Designing a nanobody against the UPF0235 protein NCS13_1_0901

The site on NCS13_1_0901, a UPF0235 protein from an unclassified Neochlamydia, confronts a binder with several kinds of chemistry at once. A largely hydrophobic patch lies between a strand and a helix, the strand offers backbone groups for hydrogen bonding, and nearby an aspartate sits right beside an arginine. A nanobody has to accommodate all of these in a single orientation.

The target sequence is: MFKSNLAPIYLPIKVVLKAKKSEIAGWENDRLRIRLSAIPEKGLANDELLRLLSITLGIPKTSLQIVQGKTARLKIVRIEGLSPQTLHHILLSK

The starting nanobody is: EVQLLESGGGLVQPGGSLRLSCAASGFTFSSYLMSWVRQAPGKGPEWVSGILSKGGTAYYADSVKGRFTISRDNSKNTLYLQMNSLRAEDTAVYYCARMLGFFSPDAADYRGQGTLVTVSS

Predicted complex (target, then binder):
């Protein structure tokens, strides 16, 4: 059973809205660029971001939380229940 | 070769302050996320604070928020941790850590030898 006592990971992100599709768009300096098709309506873009990360990382959406920049394009997402090794491996594919 | 050299630890009374420094060499310091990670006796490592490669944006564990301030001087290849209002639970070896794109106690690819902070009455 997956242990819930793994240390949380804090992932810096830069969001670009109104994209043709939602996707991870690679690395910009020390932030992961993420394009979202959501319009900049409150809550929709953040929900789409967490959905995309959940699918990409293979973890439940409830294991993800925007802890900084909830209304800004520059955000930090807290990730629980994932090892740093696994996160690093997945992000190398981007 | 990558080197991270921490300094500034010591014995301090509760409520006191210390400033830790980390001298970095062997890599392009201004291109990396950096963190402080601490390990108390008999416990696993705990991420304390992190700072983006260009400074400005910093994040803190809840246990130290409001008391600790991370900063960096990229022209001097140096990372800092200002620790105020120290308490016994802050006693630990503090490590400077180079991060791989995100913050976690286990995400560092290099860390220094550590500097011991003891908070005791």
């Amino acid at each position: 059973m997956f242990k819930s006592n793994l240390a949380p990971i804090y992932l810096p992100i830069k969001v670009v809205l109104k994209a043709k599709k939602s996707e991870i768009a690679g690395w910009e300096n020390d932030r992961l660029r993420i394009r979202l098709s959501a319009i900049p309506e409150k809550g929709l873009a953040n929900d789409e971001l967490l959905r995309l990360l959940s699918i990409t990382l293979g973890i439940p959406k409830t294991s993800l939380q925007i802890v900084q920049g909830k209304t800004a394009r520059l955000k930090i997402v807290r990730i629980e229940g994932l090892s740093p090794q696994t996160l690093h491996h997945i992000l190398l594919s981007k | 070769e990558v080197q991270l050299l921490e300094s500034g630890g010591g014995l301090v009374q509760p409520g006191g302050s210390l400033r830790l420094s980390c001298a970095a060499s062997g890599f392009t310091f201004s291109s990396y996320l950096m963190s402080w990670v601490r390990q108390a006796p008999g416990k696993g490592p705990e991420w304390v604070s992190g700072i983006l490669s260009k400074g400005g944006t910093a994040y803190y564990a809840d246990s130290v928020k409001g008391r600790f301030t991370i900063s960096r001087d990229n022209s001097k290849n140096t990372l800092y941790l200002q620790m105020n209002s120290l308490r016994a639970e802050d006693t630990a070896v503090y490590y400077c850590a180079r991060m791989l794109g995100f913050f976690s106690p286990d995400a560092a690819d290099y860390r220094g030898q550590g500097t011991l902070v003891t908070v005791s009455s």

All structures and outcomes here come from a structure prediction model, and real binding may differ. Residues are numbered sequentially along each chain, without an antibody numbering scheme. At the outset, the nanobody's CDR3 lies across the strand and the helix, while CDR1 and CDR2 meet the target loop carrying Asp30. Each step is made on the working design, the best one so far, and compared with it.

The first step is F102H. In CDR3, Phe102 nestles among the target's Ile9 and Leu11 on the strand and Pro84, Leu87 and His88 on the helix. The variant scores far below the starting design, and the model cannot place it reliably. Histidine keeps a flat ring but is smaller and more polar, which probably suits these greasy surroundings poorly.

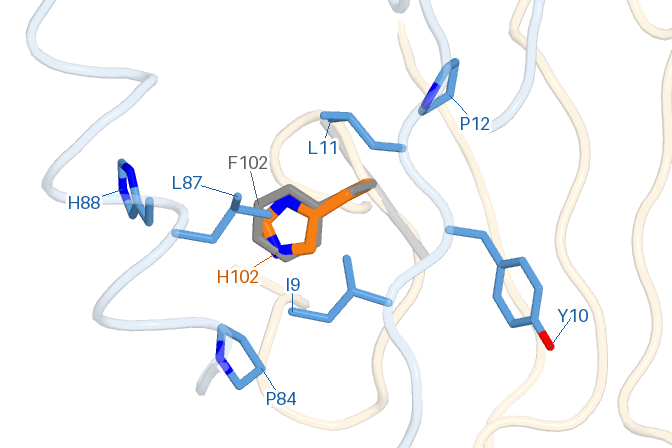
The F102H swap near target Ile9, Leu11, Pro84, Leu87 and His88, with the old side chain in gray, the new one in orange and target residues in blue. The close-ups each come from a single predicted structure, whose polar contacts are dashed; the description keeps to bonds found in a majority of the models.

Next door, F103Y adds a hydroxyl to a CDR3 ring that rests against target Tyr10, with which it also shares a backbone hydrogen bond. This scores below the starting design. No dependable arrangement of the complex emerges, so the contacts cannot tell us why the hydroxyl costs something here.

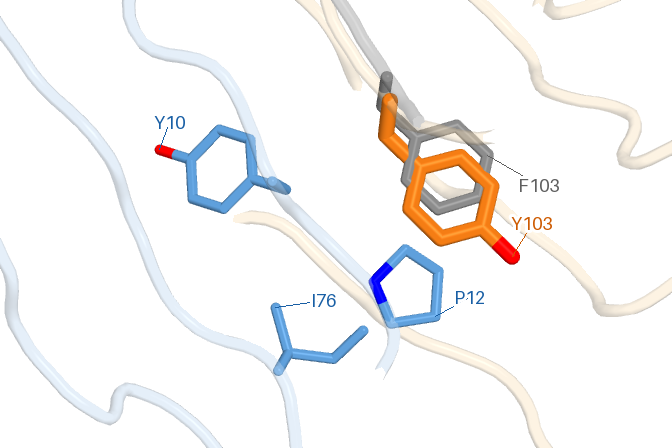
The F103Y swap, shown with target Tyr10, Pro12 and Ile76.

S104I replaces a small CDR3 serine, in contact with target Ile9, with a branched hydrocarbon. The result falls far below the starting design, and its position on the target is uncertain. Although isoleucine matches that neighbor chemically, the loop may lack the room or the backbone geometry for it.

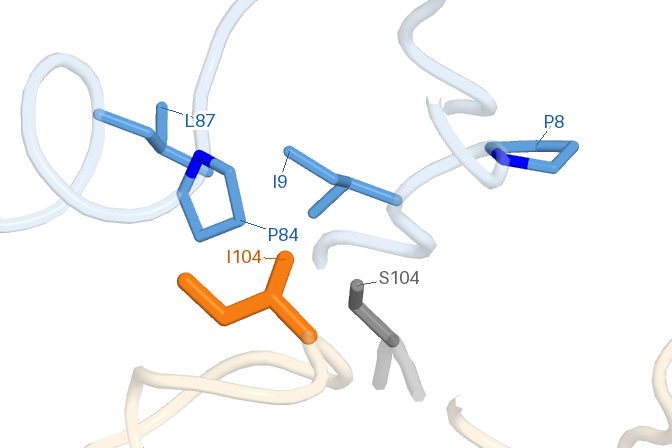
The S104I swap beside target Pro8, Ile9, Pro84 and Leu87.

F102N puts a short amide in place of the phenyl ring lying between the target's strand and helix. It scores far below the starting design, without a trustworthy model of the complex. Together with the histidine result, this suggests that the patch favors a large nonpolar group.

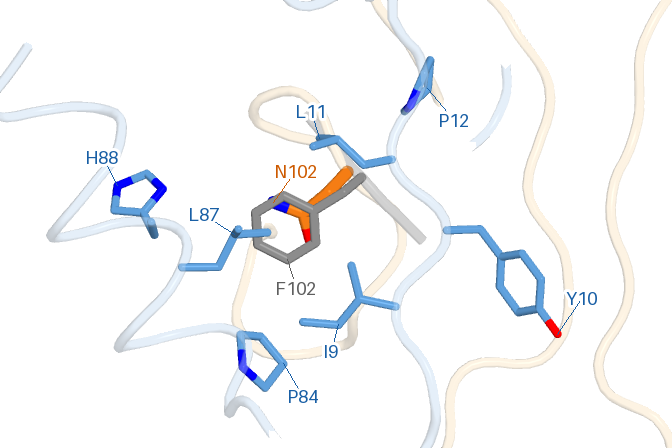
The F102N swap among target Ile9, Leu11, Pro84, Leu87 and His88.

Farther along CDR3, A107L enlarges an alanine that sits against target Pro84. This variant also lands far below the starting design, and no binding mode is predicted with confidence. Leucine may reach too far for the space between the loop and the helix.

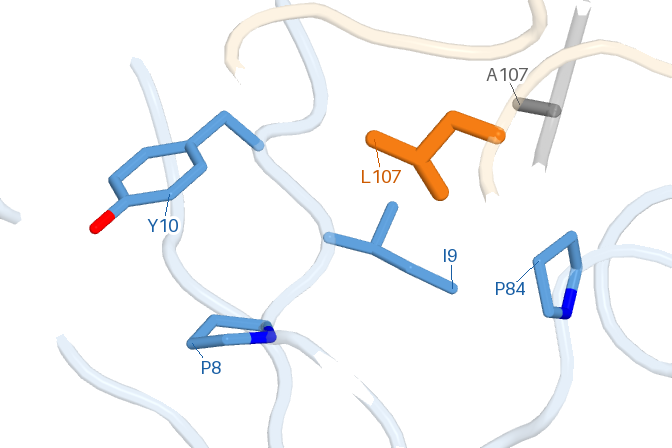
The A107L swap with target Pro8, Ile9, Tyr10 and Pro84.

The next step combines L52D, F103Y and S104G. Beforehand, Leu52 in CDR2 touches target Pro12 and Asp30, Phe103 pairs with target Tyr10, and Ser104 leans on target Ile9. The combination scores far above the starting design and becomes the working design.

Asp52 now forms a salt bridge with target Arg31, though it also lies against the like-charged Asp30. Tyr103 keeps the backbone bond to target Tyr10 while its ring meets target Pro12 and Ile76, and Gly104 only grazes target Pro8 and Tyr10. The salt bridge is a plausible gain, and glycine may let the loop seat the tyrosine differently. No single swap can take the credit, but since F103Y alone scored below its parent, its effect is either outweighed or altered by the others.

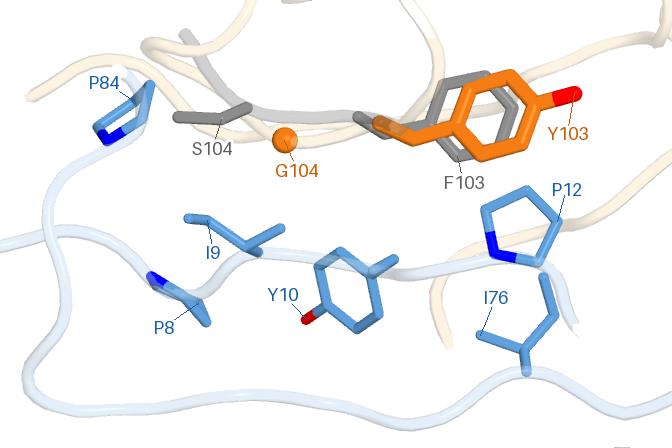
The F103Y and S104G swaps, with target Pro8, Ile9, Tyr10, Pro12, Ile76 and Pro84.

D52E lengthens the binder's new acid, which sits against target Asp30 and pairs with Arg31. It scores about level with the working design, so aspartate stays. Glutamate makes the same salt bridge and has the same acidic neighbor, suggesting that charge matters more here than exact reach.

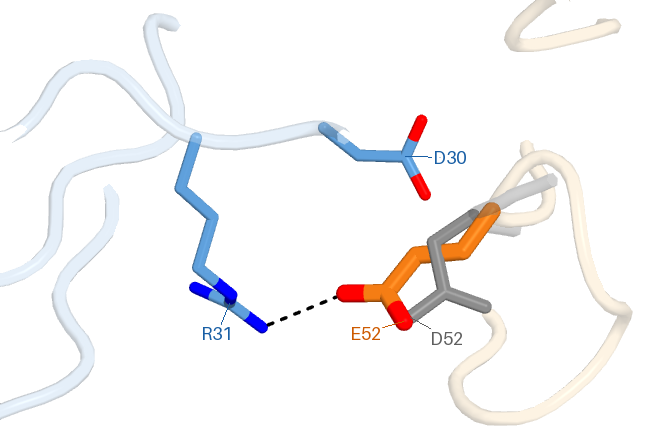
The D52E swap next to target Asp30 and Arg31.

Y103I exchanges the ring that touches target Pro12 and Ile76 for a branched aliphatic group, at the residue whose backbone bonds to target Tyr10. The variant comes in far below the working design and cannot be positioned with any certainty. Hydrophobicity alone seems insufficient, and the flat shape or longer reach of the ring may be what counts.

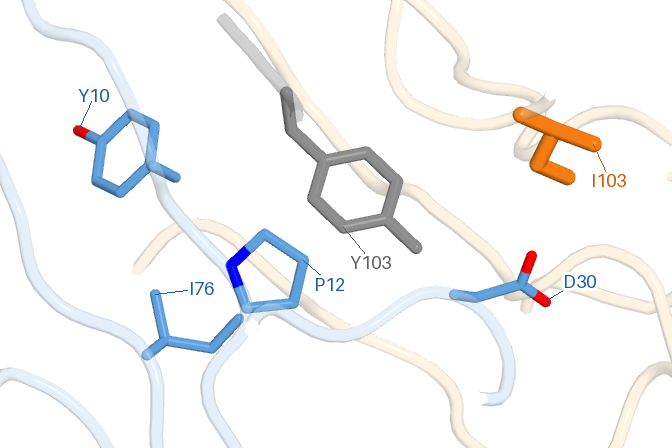
The Y103I variant laid onto the earlier design's pose, with target Tyr10, Pro12, Asp30 and Ile76.

A107V adds two methyl groups to an alanine that by now only brushes target Pro84. It scores above the working design and is carried forward. Val107 contacts both Ile9 and Pro84 of the target. Elsewhere, the backbone of binder Ala58 gains a hydrogen bond to target Gln68, and binder Tyr59 reaches target Pro12. A compact side chain apparently fits, though the gain could come from local packing or from a shift of the whole nanobody.

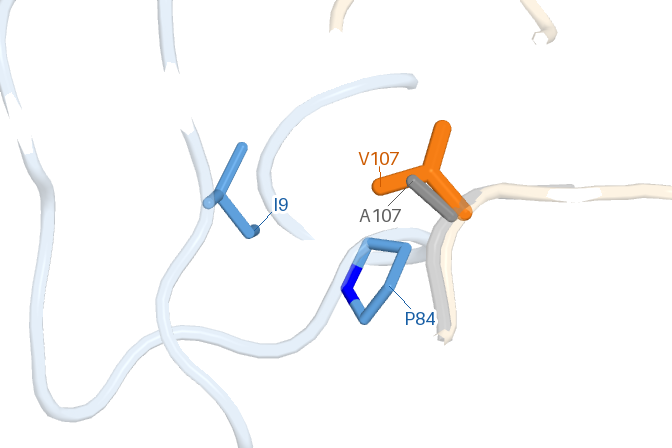
The A107V swap beside target Ile9 and Pro84.

V107S then trades that valine, lying against target Ile9 and Pro84, for a small polar residue. The serine version scores above the valine one and takes over as the working design. Ser107 makes only glancing contact with those residues, but binder Leu100 now meets target His88 and binder Pro105 meets target Pro8. The binder's Ala58 hydrogen bond goes, as do the contacts of its Tyr59 with target Pro12 and Gln68. Position 107 may matter more for how it lets CDR3 settle than for what it touches.

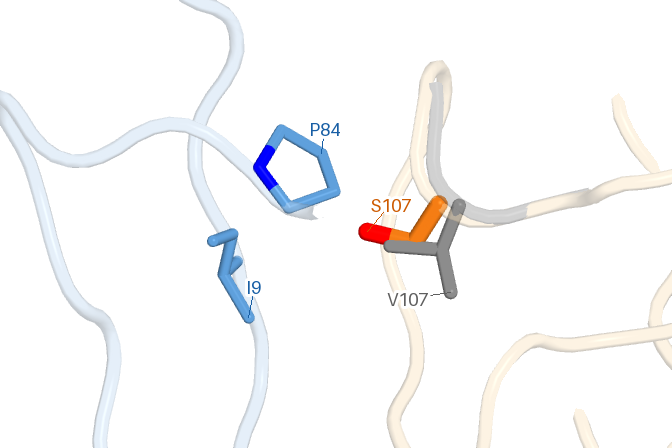
The V107S swap beside target Ile9 and Pro84.

In CDR2, G55S gives a side chain to a glycine that has no consistent contact with the target. The score drops below that of the working design. Ser55 makes no lasting contact either, yet binder Tyr59 replaces Thr57 as a hydrogen-bond partner of target Arg31, framework Trp47 leaves target Tyr10, and binder Phe102 loses a contact it had acquired with target Leu92. The effect looks indirect, perhaps through a turn that prefers glycine.

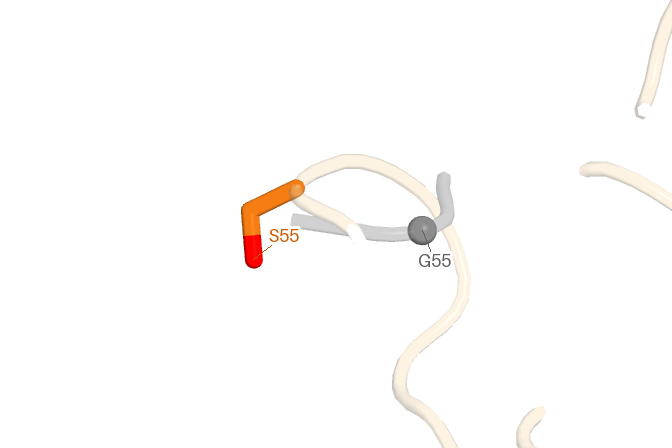
The G55S swap, with no target residue close enough to be drawn.

D52Y places an aromatic ring where the binder's aspartate adjoins target Asp30 and pairs with Arg31. This one scores far below the working design. Tyr52 lies against target Pro12 and Arg31, but the salt bridge is gone, and binder Phe102 slips off target Leu92. Since aspartate and glutamate both serve here, the negative charge is probably worth more than the added packing, even with an acidic neighbor.

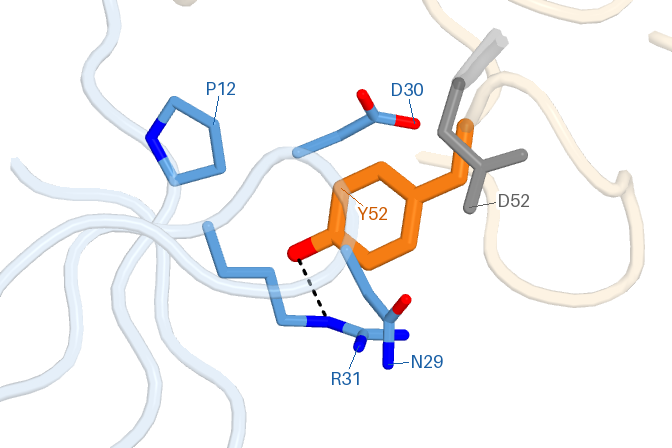
The D52Y swap with target Pro12, Asn29, Asp30 and Arg31.

Y103M substitutes a flexible chain for the tyrosine, which at this stage touches target Pro12 and holds the backbone bond to Tyr10. It scores below the working design. Met103 preserves that bond and contacts both target residues, and binder Asp106 gains contact with target Ala7. On the helix side, however, binder Leu100 and Phe102 let go of target His88 and Leu92, respectively. Methionine may imitate a ring better than isoleucine does, while still supporting the loop less well than tyrosine.

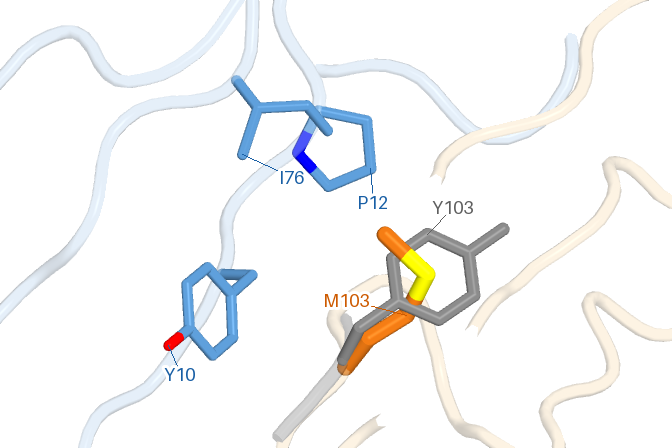
The Y103M swap near target Tyr10, Pro12 and Ile76.

Another step makes L33K, F102V and Y103L together. Leu33 in CDR1 touches target Asp30, Phe102 occupies the hydrophobic patch, and Tyr103 lies along the target strand. The variant ends up far below the working design, with no reliable placement. Removing both aromatic rings is a likely cause, given the single swaps at those positions, but the lysine's contribution cannot be separated out.

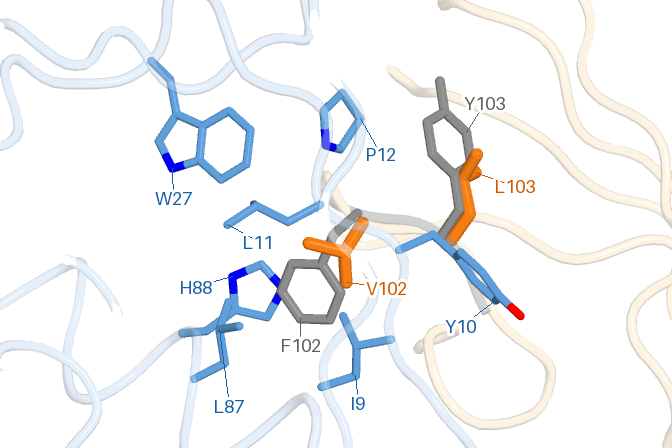
The F102V and Y103L swaps among target Ile9, Tyr10, Leu11, Pro12, Trp27, Leu87 and His88.

D106N removes the charge from a CDR3 residue that only skims target Ala7 and Pro84. The amide scores below the acid. Asn106 sits more closely against target Ala7, while binder Phe102 loses target Leu92. The aspartate has no evident charged partner on the target, so the contacts do not really explain this preference.

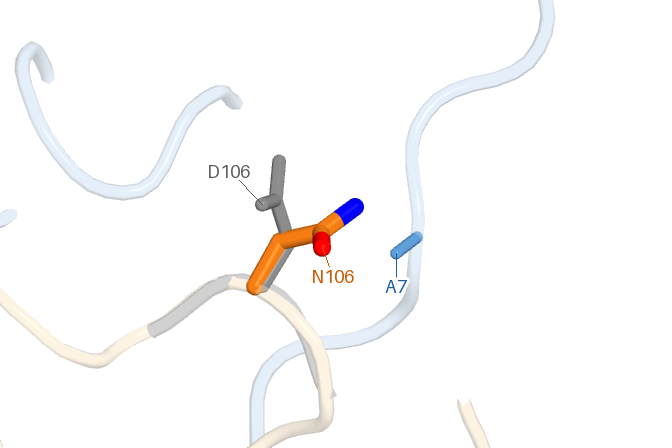
The D106N swap next to target Ala7.

S107M puts a long side chain where serine lightly touches target Ile9 and Pro84. Its score is far below the working design's. Met107 presses on both residues, and the loop rearranges: binder Phe102 leaves target Pro84 and reaches Trp27 and Leu91, binder Pro105 loses target Pro8, and the backbone of binder Leu100 bonds to target His88. As suspected for leucine, a long residue here seems to displace CDR3, and the new contacts do not compensate.

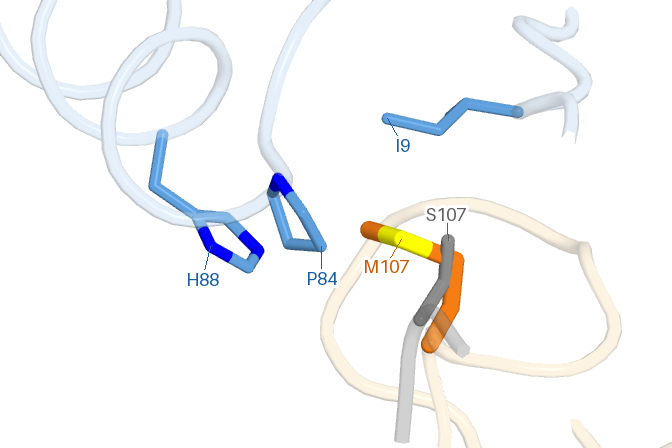
The S107M swap with target Ile9, Pro84 and His88.

S53N alters a CDR2 serine that hydrogen-bonds to target Asp30 through both its backbone and its hydroxyl. The swap scores far below the working design. Asn53 still touches that aspartate but makes neither bond. Target Arg31 loses its links to binder Asp52 and Thr57, and binder Phe102 loses target Leu92, despite new contacts from the binder's Tyr59 and Asp106. The small serine probably keeps this whole polar network in register.

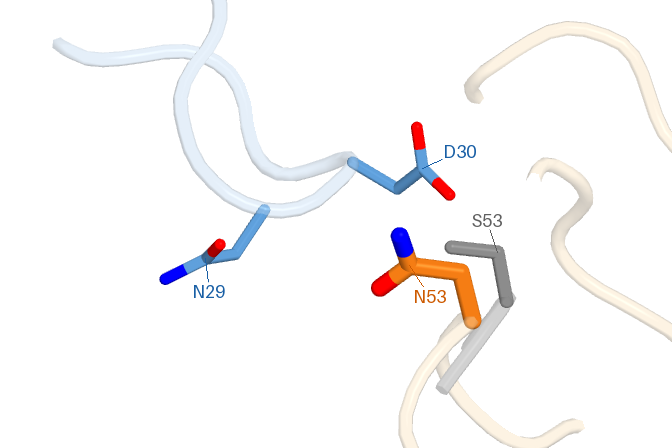
The S53N swap beside target Asn29 and Asp30.

L100S replaces the CDR3 leucine resting on target His88 with a short polar side chain. It scores below the working design. Ser100 hydrogen-bonds to that histidine through backbone and side chain, and binder Tyr59 and Tyr103 pick up target Gln68 and Ile76, respectively, but binder Phe102 again loses target Leu92. Hydrogen bonds that compete with water may be worth less than leucine's nonpolar cover.

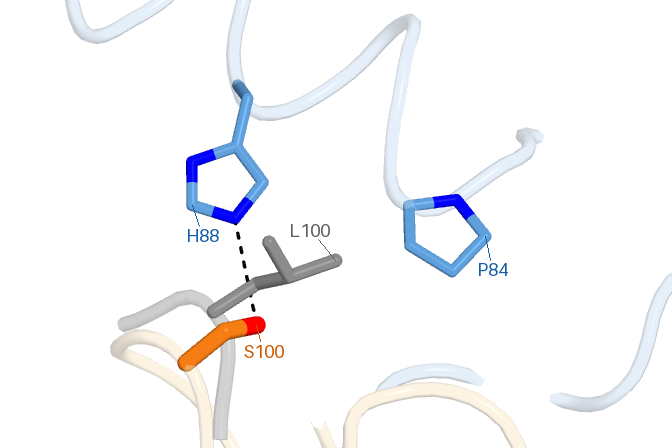
The L100S swap near target Pro84 and His88.

The best design overall carries L52D, F103Y, S104G and A107S. It scores far above the starting nanobody, and its interface is predicted with confidence.

Its sequence is: EVQLLESGGGLVQPGGSLRLSCAASGFTFSSYLMSWVRQAPGKGPEWVSGIDSKGGTAYYADSVKGRFTISRDNSKNTLYLQMNSLRAEDTAVYYCARMLGFYGPDSADYRGQGTLVTVSS

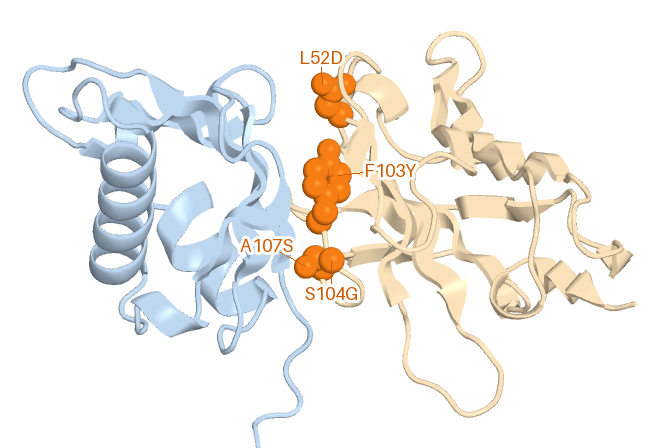
The whole final complex, with the target in pale blue, the binder in pale orange and the side chains that differ from the start as orange spheres.

Against this target, the predictions favor a hydrophobic anchor in CDR3 joined to a precise polar network in CDR2. The anchor is binder Phe102, between the target's strand and helix, supported by Leu100 against target His88. Its reach to target Leu92 disappears in many lower-scoring variants, though that may only be a sign of how the loop is seated. Binder position 103 pairs its backbone with target Tyr10 and does best with an aromatic ring, with tyrosine favored in the company of Asp52 and Gly104. In CDR2, the predictions favor an acid of either length at 52 for target Arg31, and serine at 53 for target Asp30.

Around these contacts, the preferred binder residues are mostly small: glycine at 55 and 104, aspartate at 106, and serine at 107, ahead of valine and alanine. The swaps to avoid for predicted binding are polar residues at 100 or 102, aliphatic ones at 103, bulk at 104, long side chains at 107, and anything in CDR2 that gives up the hydrogen bonds to target Asp30 or the salt bridge to target Arg31.